Nanobody mutants against bacterial 7,8-dihydroneopterin aldolase

Target, bacterial 7,8-dihydroneopterin aldolase: MDIIRISGIKSFGHHGALPEEKRLGQRFTVSVDLEIDTRPAAAADNLKLTVNYADVIREVEGQLTGKPVYLIETLAQQIAARILGTFMVVKAVTVEVNKPFAPVAAEFDSISVKIRRERV

Starting nanobody, numbered sequentially along its chain: QVQLQESGGGLVQAGGSLRLSCTTSGFTFSLYLNSWFRQAPGEEREFVGRIFGSGGDTRYADSVKGRFTISRDNAKNTFYLQMNSLKTEDTAVYYCAAASMEEFRMYWGQGTQVTVSS

The two are predicted to dock like this:
């Protein structure tokens, strides 16, 4: 299955378990891989046979700026659901959510979750 | 058995309104996403709109924005598509779809015909 990748979608959101995260927010980074058969769209040079990546970006941004959740796992799950429920041409989606800060006393660059979901 | 059943389709004059219903049954888990799609003869199935979560988080295709409204009634396990100011280009078979967060399985209704006459 061919992949369309949209990397580094950045938006400010208030997700997290800590009151400070909810009040102040932070900059989340999301990348998505869209599994789609690109051959029909390419053969016909027809935009209706592929996905509009601007619309995908809007769905991701809508989730990031929307109702706060506690876990980045939940955030990734909800993003996957939005994409699969909106864009029928997408057969599966891989979502990676990067959270630059976590409430742990440890040294690290970032914490991220990466999930793959497909229509059953 | 899990089922979605659309109703409320029919023939309507341009400028008129219809309300489609999508009644869900047989689910043992919460449905988190409802989407409406439509398909005109000879065309691919087109996204119309969706409602995400418990309500209020909606998105619509540009072609229907401002005219169509999706809502849900959890007590009745029913999702609605209110279609106002209908145009002849809205003529299509309308499909309800639903998904749960647990399985990521899309469930589909059988479709209901909407015909808008001028």
């Amino acid at each position: 299955m061919d992949i369309i990748r949209i990397s580094g979608i950045k938006s400010f959101g208030h997700h997290g378990a800590l009151p400070e995260e909810k009040r102040l927010g932070q900059r989340f980074t999301v990348s998505v891989d869209l599994e789609i058969d690109t051959r029909p769209a390419a053969a016909a040079d027809n935009l209706k046979l592929t996905v509009n990546y601007a619309d995908v970006i809007r769905e991701v941004e809508g989730q990031l700026t929307g109702k706060p959740v506690y876990l980045i796992e939940t955030l990734a799950q909800q993003i996957a659901a939005r994409i699969l429920g909106t864009f029928m041409v997408v057969k599966a989606v891989t979502v990676e959510v990067n959270k630059p800060f976590a409430p742990v006393a440890a040294e690290f660059d970032s914490i991220s979750v990466k999930i793959r979901r497909e229509r059953v | 058995q899990v089922q979605l059943q659309e109703s409320g389709g029919g023939l309507v004059q341009a400028g008129g309104s219809l309300r489609l219903s999508c009644t869900t049954s047989g689910f043992t888990f919460s449905l988190y996403l409802n989407s409406w799609f439509r398909q005109a003869p000879g065309e691919e199935r087109e996204f119309v709109g969706r409602i995400f979560g418990s309500g209020g988080d909606t998105r619509y295709a540009d072609s229907v924005k401002g005219r169509f409204t999706i809502s849900r009634d959890n007590a009745k396990n029913t999702f609605y598509l209110q279609m106002n100011s209908l145009k002849t280009e809205d003529t299509a078979v309308y499909y309800c779809a639903a998904a749960s967060m647990e399985e990521f399985r899309m469930y589909w209704g059988q479709g209901t015909q909407v015909t808008v006459s001028s």

All structures and binding effects here are model predictions, and experiments might show something different.

1. Phe104 to Lys, in CDR3 of the starting nanobody, the first incumbent. Phe104 packs against target Gln77, Ala80, Ala81, Leu84 and Arg117, and shares a backbone hydrogen bond with target Val120. Predicted binding after this mutation: greatly reduced. The mutant has no reliably placed pose, so its contacts cannot be read. A charged amine is probably a poor substitute for a ring in this largely nonpolar patch.

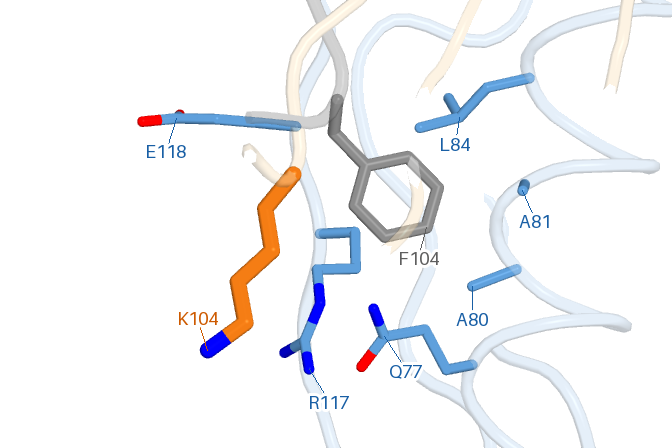
Binder Phe104 (gray) to Lys (orange), with target Gln77, Ala80, Ala81, Leu84, Arg117 and Glu118 in blue. Here and below, any dashes link polar atoms that lie close in one sampled model; the discussion ignores those that don't recur across predictions.

2. Tyr32 to Ala, in CDR1. The tyrosine makes no lasting contact with the target. In summary, the prediction is a neutral change, and the incumbent stays. Alanine makes no lasting contact either, which suggests that the large ring contributes little to this interface.

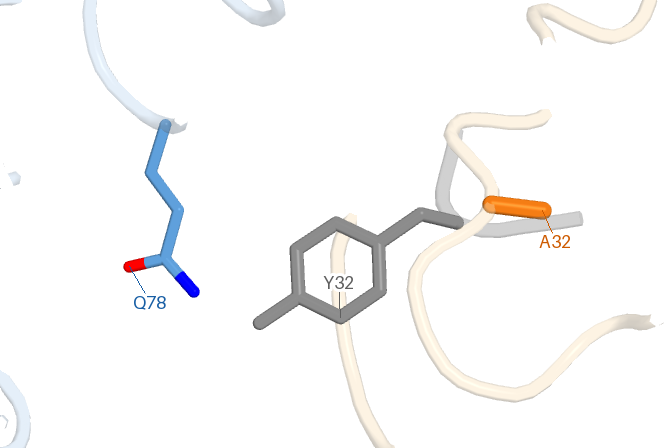
Binder Tyr32 to Ala, shown with target Gln78.

3. Phe104 to Arg. This replaces the CDR3 ring that lies against target Ala80, Ala81, Leu84 and their neighbors. Following this mutation, the binder is predicted to hold the target far less tightly than the incumbent. No dependable pose emerges. Arginine has a flat end group, but its charge is likely costly to bury, especially beside target Arg117.

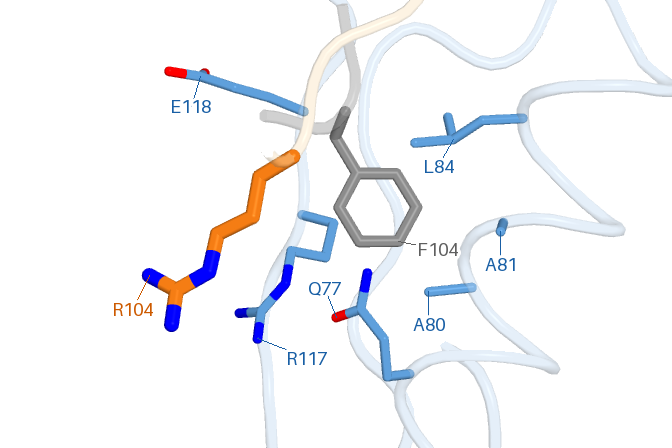
Binder Phe104 to Arg, with target Gln77, Ala80, Ala81, Leu84 and Arg117.

4. Asp57 to Ser, in CDR2. The aspartate forms a salt bridge with target Arg82. It would seem that the mutation leaves predicted affinity lower than the incumbent's. The bound arrangement becomes uncertain. Serine can form hydrogen bonds but carries no charge, so loss of the ion pair is the likely cost.

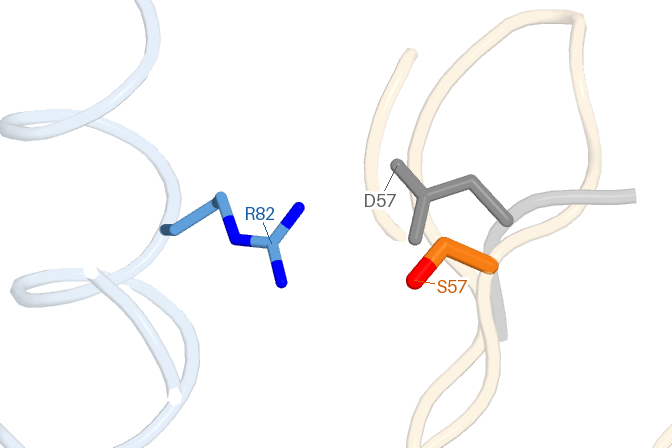
Binder Asp57 to Ser, with target Arg82.

5. Arg59 to Asn, in CDR2. The arginine lies against target Asp55 and Glu59, forms salt bridges with both and donates a hydrogen bond to the Asp55 backbone, while sitting near the like charge of target Arg58. There is reason to expect that this mutation makes binding weaker. The mutant cannot be placed with confidence. Short, neutral asparagine presumably gives up more attraction to the two acids than it saves in repulsion.

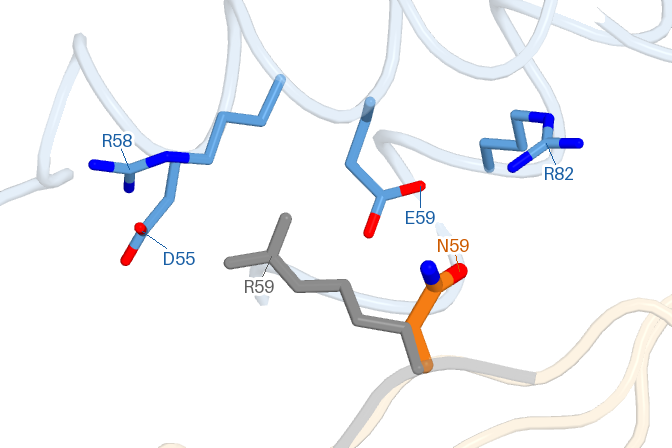
Binder Arg59 to Asn, laid onto the earlier design's pose, with target Asp55, Arg58, Glu59 and Arg82.

6. Met101 to Glu, in CDR3. Methionine rests on target Gln77, Gln78 and Ala81 and has a backbone hydrogen bond to Gln77. Predicted binding after this mutation: about unchanged, so the starting design remains the incumbent. Glu101 only grazes the two glutamines. The contacts do not explain why losing the packing and the hydrogen bond costs so little.

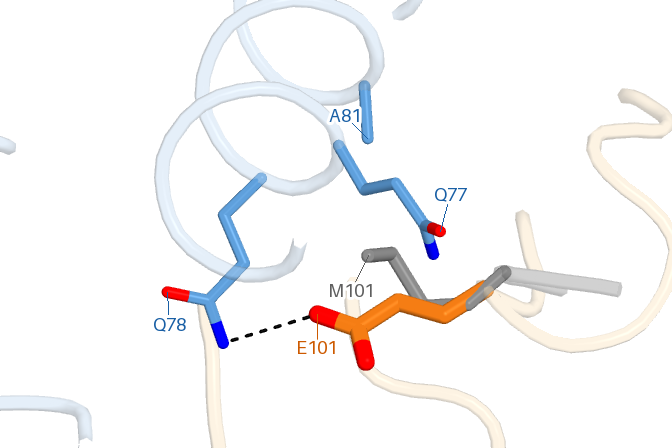
Binder Met101 to Glu, with target Gln77, Gln78 and Ala81.

7. Arg105 to Met, in CDR3. The arginine leans on target Val120. Summary of the prediction: a neutral change, which is not carried forward. Met105 keeps that contact, although neighboring binder Phe104 loses its backbone hydrogen bond with Val120. The positive charge appears dispensable, perhaps because either long side chain can offer nonpolar surface to the valine.

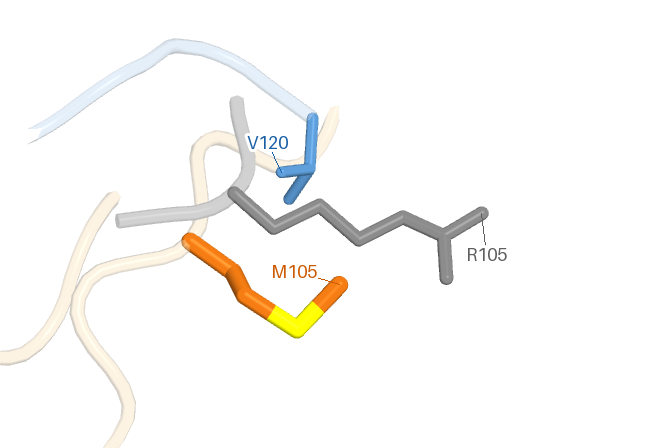
Binder Arg105 to Met, with target Val120.

8. Met101 to Ile. The residue replaced is again the CDR3 methionine that spans target Gln77, Gln78 and Ala81. Following this mutation, the binder is predicted to bind more tightly, and the mutant becomes the incumbent. Ile101 keeps the backbone hydrogen bond to Gln77 and packs against both glutamines, though no longer against Ala81. It gains no partner, so the benefit may come from a stiffer, beta-branched side chain steadying the loop.

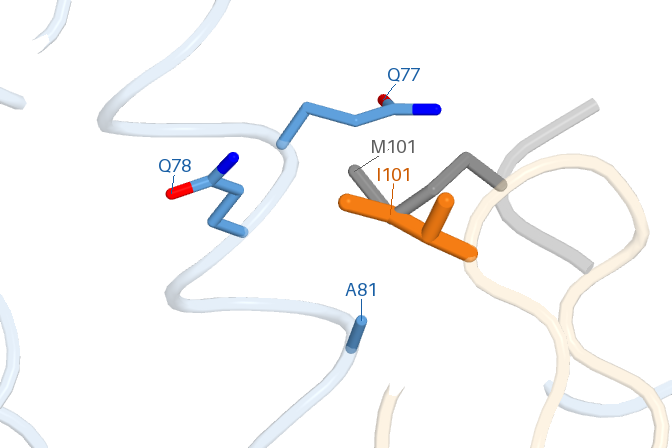
Binder Met101 to Ile, with target Gln77, Gln78 and Ala81.

9. Phe104 to Trp, now with Ile101 in place. Phenylalanine still contacts target Gln77, Ala80, Ala81, Leu84 and Arg117 and pairs with the Val120 backbone. The mutation would seem to leave computed affinity lower. Trp104 retains only the packing against Arg117, losing the helix contacts and the hydrogen bond. The larger indole probably does not fit where the phenyl ring sits, so aromatic character alone appears insufficient.

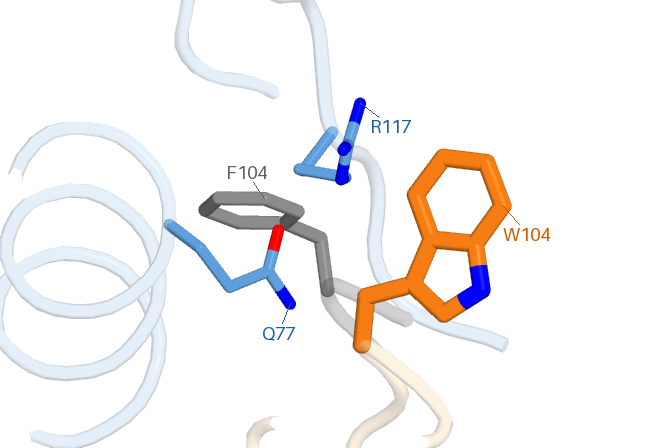
Binder Phe104 to Trp, the old binder laid onto the new pose, with target Gln77 and Arg117.

10. Asp57 to Ser, this time in the incumbent carrying Ile101. The CDR2 aspartate is still paired with target Arg82. There is reason to expect much weaker binding from this mutant. Once more the complex has no trustworthy pose. A loss in both backgrounds supports the inference that the salt bridge helps anchor the nanobody, and that the CDR3 mutation cannot stand in for it.

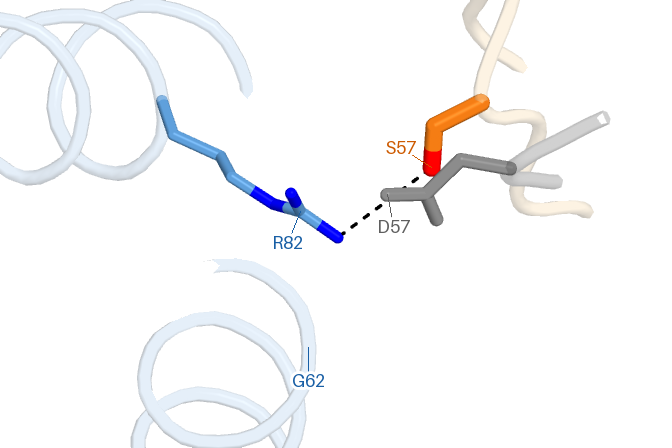
Binder Asp57 to Ser, with target Gly62 and Arg82.

11. Asn34 to Leu, in CDR1. The asparagine has no consistent contact with the target. Predicted binding after this mutation: improved, and Leu34 joins Ile101 in the incumbent. Leucine has no consistent target contact either, while binder Ile101 shifts its packing from target Gln77 and Gln78 to Ala81. These contacts do not account for the gain. Better packing within the nanobody is one possibility, since this position commonly faces the core of the domain.

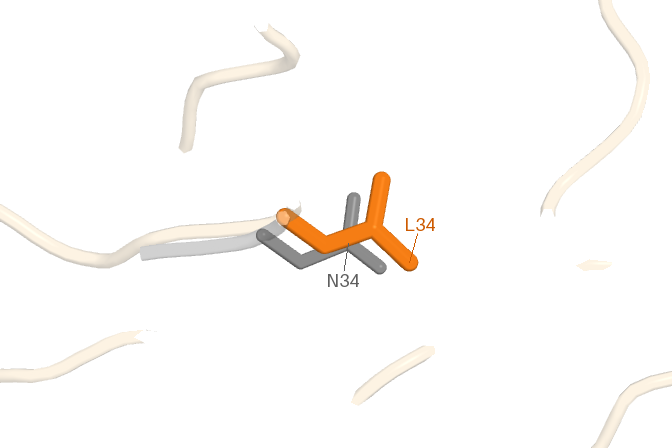
Binder Asn34 to Leu, with no target residue close enough to be drawn.

12. Ile101 to Leu, in CDR3. Isoleucine now sits against target Ala81 and keeps its backbone hydrogen bond to target Gln77. Summary for this mutation: a predicted setback. Leu101 preserves the hydrogen bond but loses the packing. The two side chains are isomers of similar hydrophobicity, so the difference probably lies in shape, with a branch next to the backbone suiting this site better.

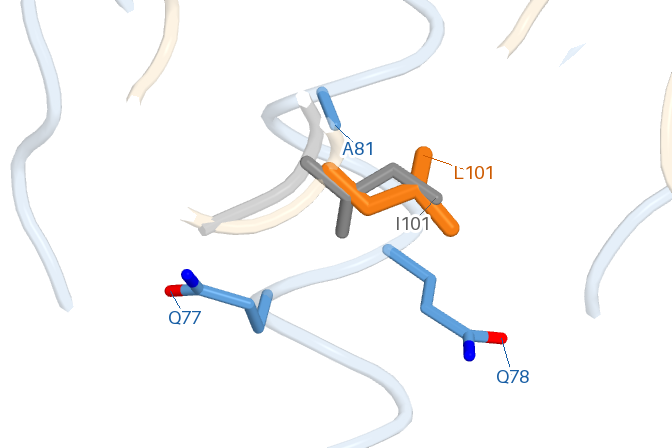
Binder Ile101 to Leu, with target Gln77, Gln78 and Ala81.

13. Asp57 to Arg. The incumbent's CDR2 aspartate makes its salt bridge with target Arg82. Following this mutation, the binder is expected to bind far less tightly. Its position on the target is too uncertain to yield contacts. Reversing the charge likely turns attraction into repulsion, and together with the serine mutants this points to a need for an acid here.

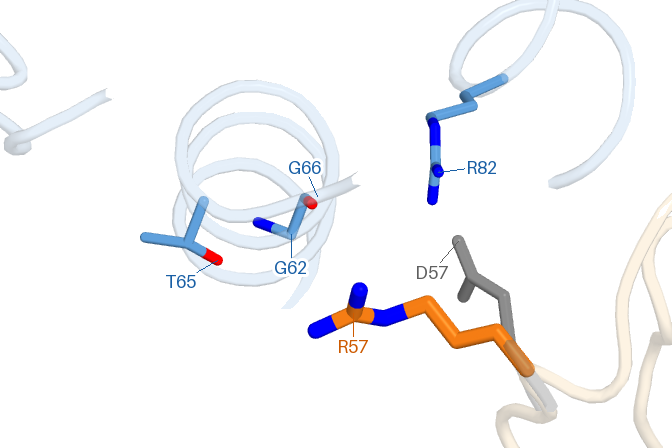
Binder Asp57 to Arg, laid onto the earlier design's pose, with target Gly62, Thr65, Gly66 and Arg82.

14. Ala99 to Leu, in CDR3. The alanine only brushes target Gly85. It would seem that this mutation leaves predicted affinity much higher, and the incumbent now carries Leu34, Leu99 and Ile101. Leu99 reaches target Ala81 and Leu84, two helix residues that binder Phe104 also touches. The longer side chain probably fills space that a methyl group leaves open, burying more of the same nonpolar patch.

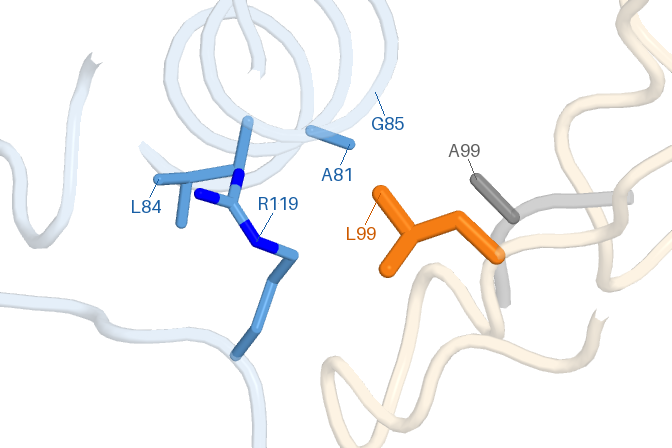
Binder Ala99 to Leu, with target Ala81, Leu84, Gly85 and Arg119.

15. Glu103 to Tyr, in CDR3. The glutamate makes only glancing contact with target Val120. There is reason to expect binding that is neither stronger nor weaker, so the incumbent keeps Glu103. Tyrosine touches the valine just as lightly. That an acid and an aromatic ring perform alike suggests this side chain lies at the margin of the interface.

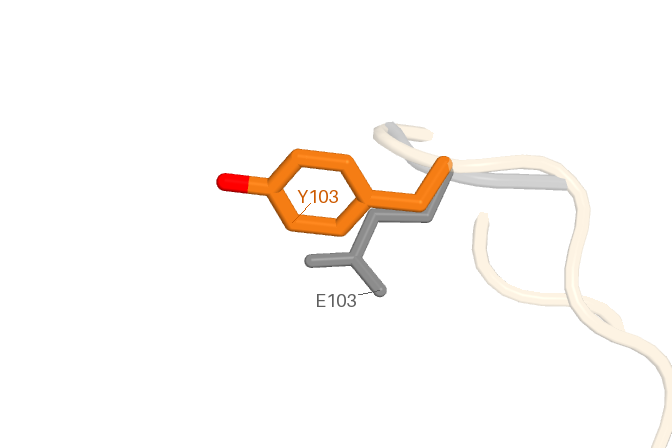
Binder Glu103 to Tyr, with no target residue near enough to be drawn.

16. Phe104 to Ile. In the incumbent, the ring still covers target Gln77, Ala80, Ala81, Leu84 and Arg117, with the backbone bonded to target Val120. Predicted binding after this mutation: essentially unchanged, and Phe104 stays. Ile104 keeps Ala81, Leu84, Arg117 and the hydrogen bond, gives up Gln77 and Ala80, and adds target Arg119. An aliphatic side chain seems sufficient, at least with binder Leu99 sharing the patch.

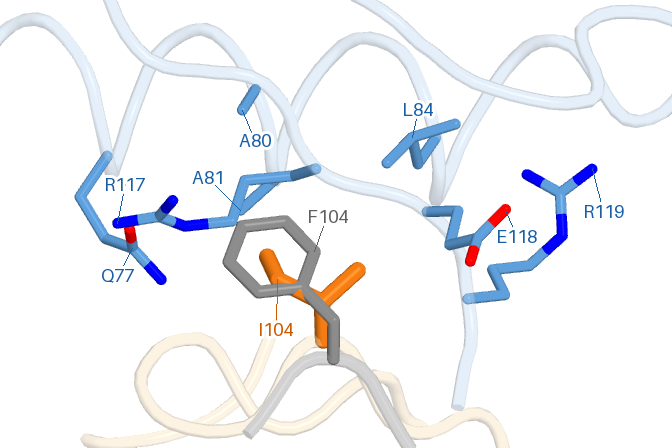
Binder Phe104 to Ile, with target Gln77, Ala80, Ala81, Leu84, Arg117 and Arg119.

17. Phe104 to Leu. The same ring is replaced, between the target helix bearing Ala81 and the strand bearing Arg117. In summary, this is a neutral change in predicted binding, and it is not kept. Leu104 packs against just those two residues and preserves the backbone bond with target Val120. Taken with the other mutants at this position, it suggests that a nonpolar side chain of suitable size matters more than every individual contact.

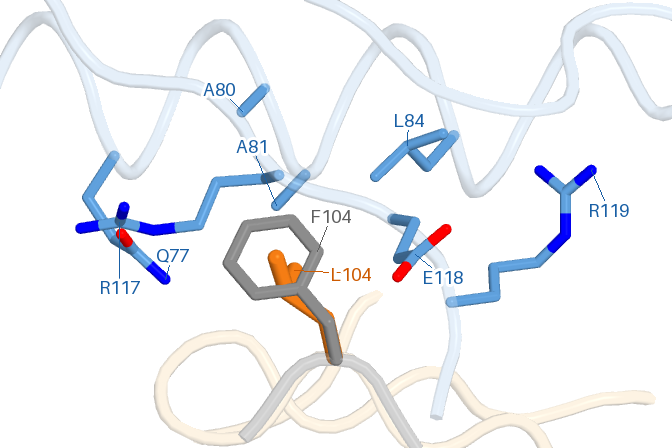
Binder Phe104 to Leu, with target Gln77, Ala80, Ala81, Leu84, Arg117 and Arg119.

18. Arg105 to Thr, in CDR3. The arginine rests against target Val120. Following this mutation, the binder is predicted to bind about as tightly as the incumbent, which stays. The shorter threonine hardly reaches the valine. Since methionine is also tolerated, neither the charge nor the packing of this side chain appears to contribute much.

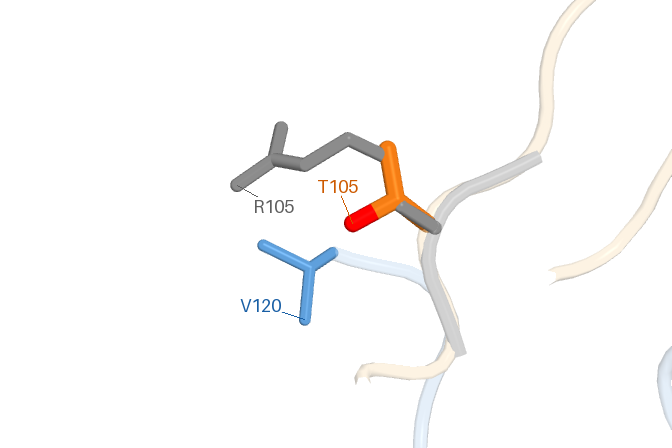
Binder Arg105 to Thr, with target Val120.

The best design of the series carries Asn34 to Leu, Ala99 to Leu and Met101 to Ile, and is predicted to bind far better than the starting nanobody.

Its sequence: QVQLQESGGGLVQAGGSLRLSCTTSGFTFSLYLLSWFRQAPGEEREFVGRIFGSGGDTRYADSVKGRFTISRDNAKNTFYLQMNSLKTEDTAVYYCAALSIEEFRMYWGQGTQVTVSS

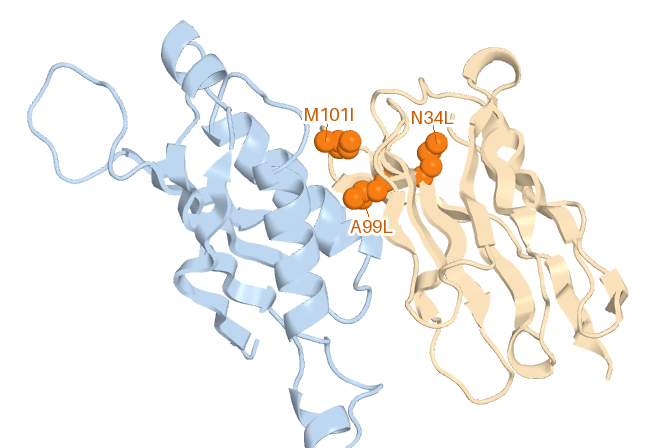
The whole final complex, with the target in pale blue, the binder in pale orange and the side chains that differ from the start (Leu34, Leu99 and Ile101) as orange spheres.

Against this target, the predictions favor a binder whose CDR3 covers the helix face around target Ala81 and Leu84 with well-fitted nonpolar side chains. Leucine is strongly preferred to alanine at binder position 99. Position 101 does better with isoleucine than with methionine or leucine. Position 104 suits phenylalanine, and accepts isoleucine or leucine in the Leu99 background, each keeping the backbone hydrogen bond with target Val120.

In CDR2 the predictions favor complementary charges: binder Asp57 opposite target Arg82, and binder Arg59 opposite target Glu59. The modelled interface also includes binder Arg50 pairing with target Glu59, binder Phe52 and Phe47 against target Arg82 and Thr86 respectively, and binder Phe37, Met106 and Trp108 around target Met88, though no mutant tests these. Leucine is favored over asparagine at binder position 34 despite lacking steady target contact, while the substitutions tried at 32, 103 and 105 make little difference. The binder changes that the predictions argue against are a positive charge or a bulky tryptophan at 104, removing or reversing the charge at 57, and trading the arginine at 59 for short, neutral asparagine.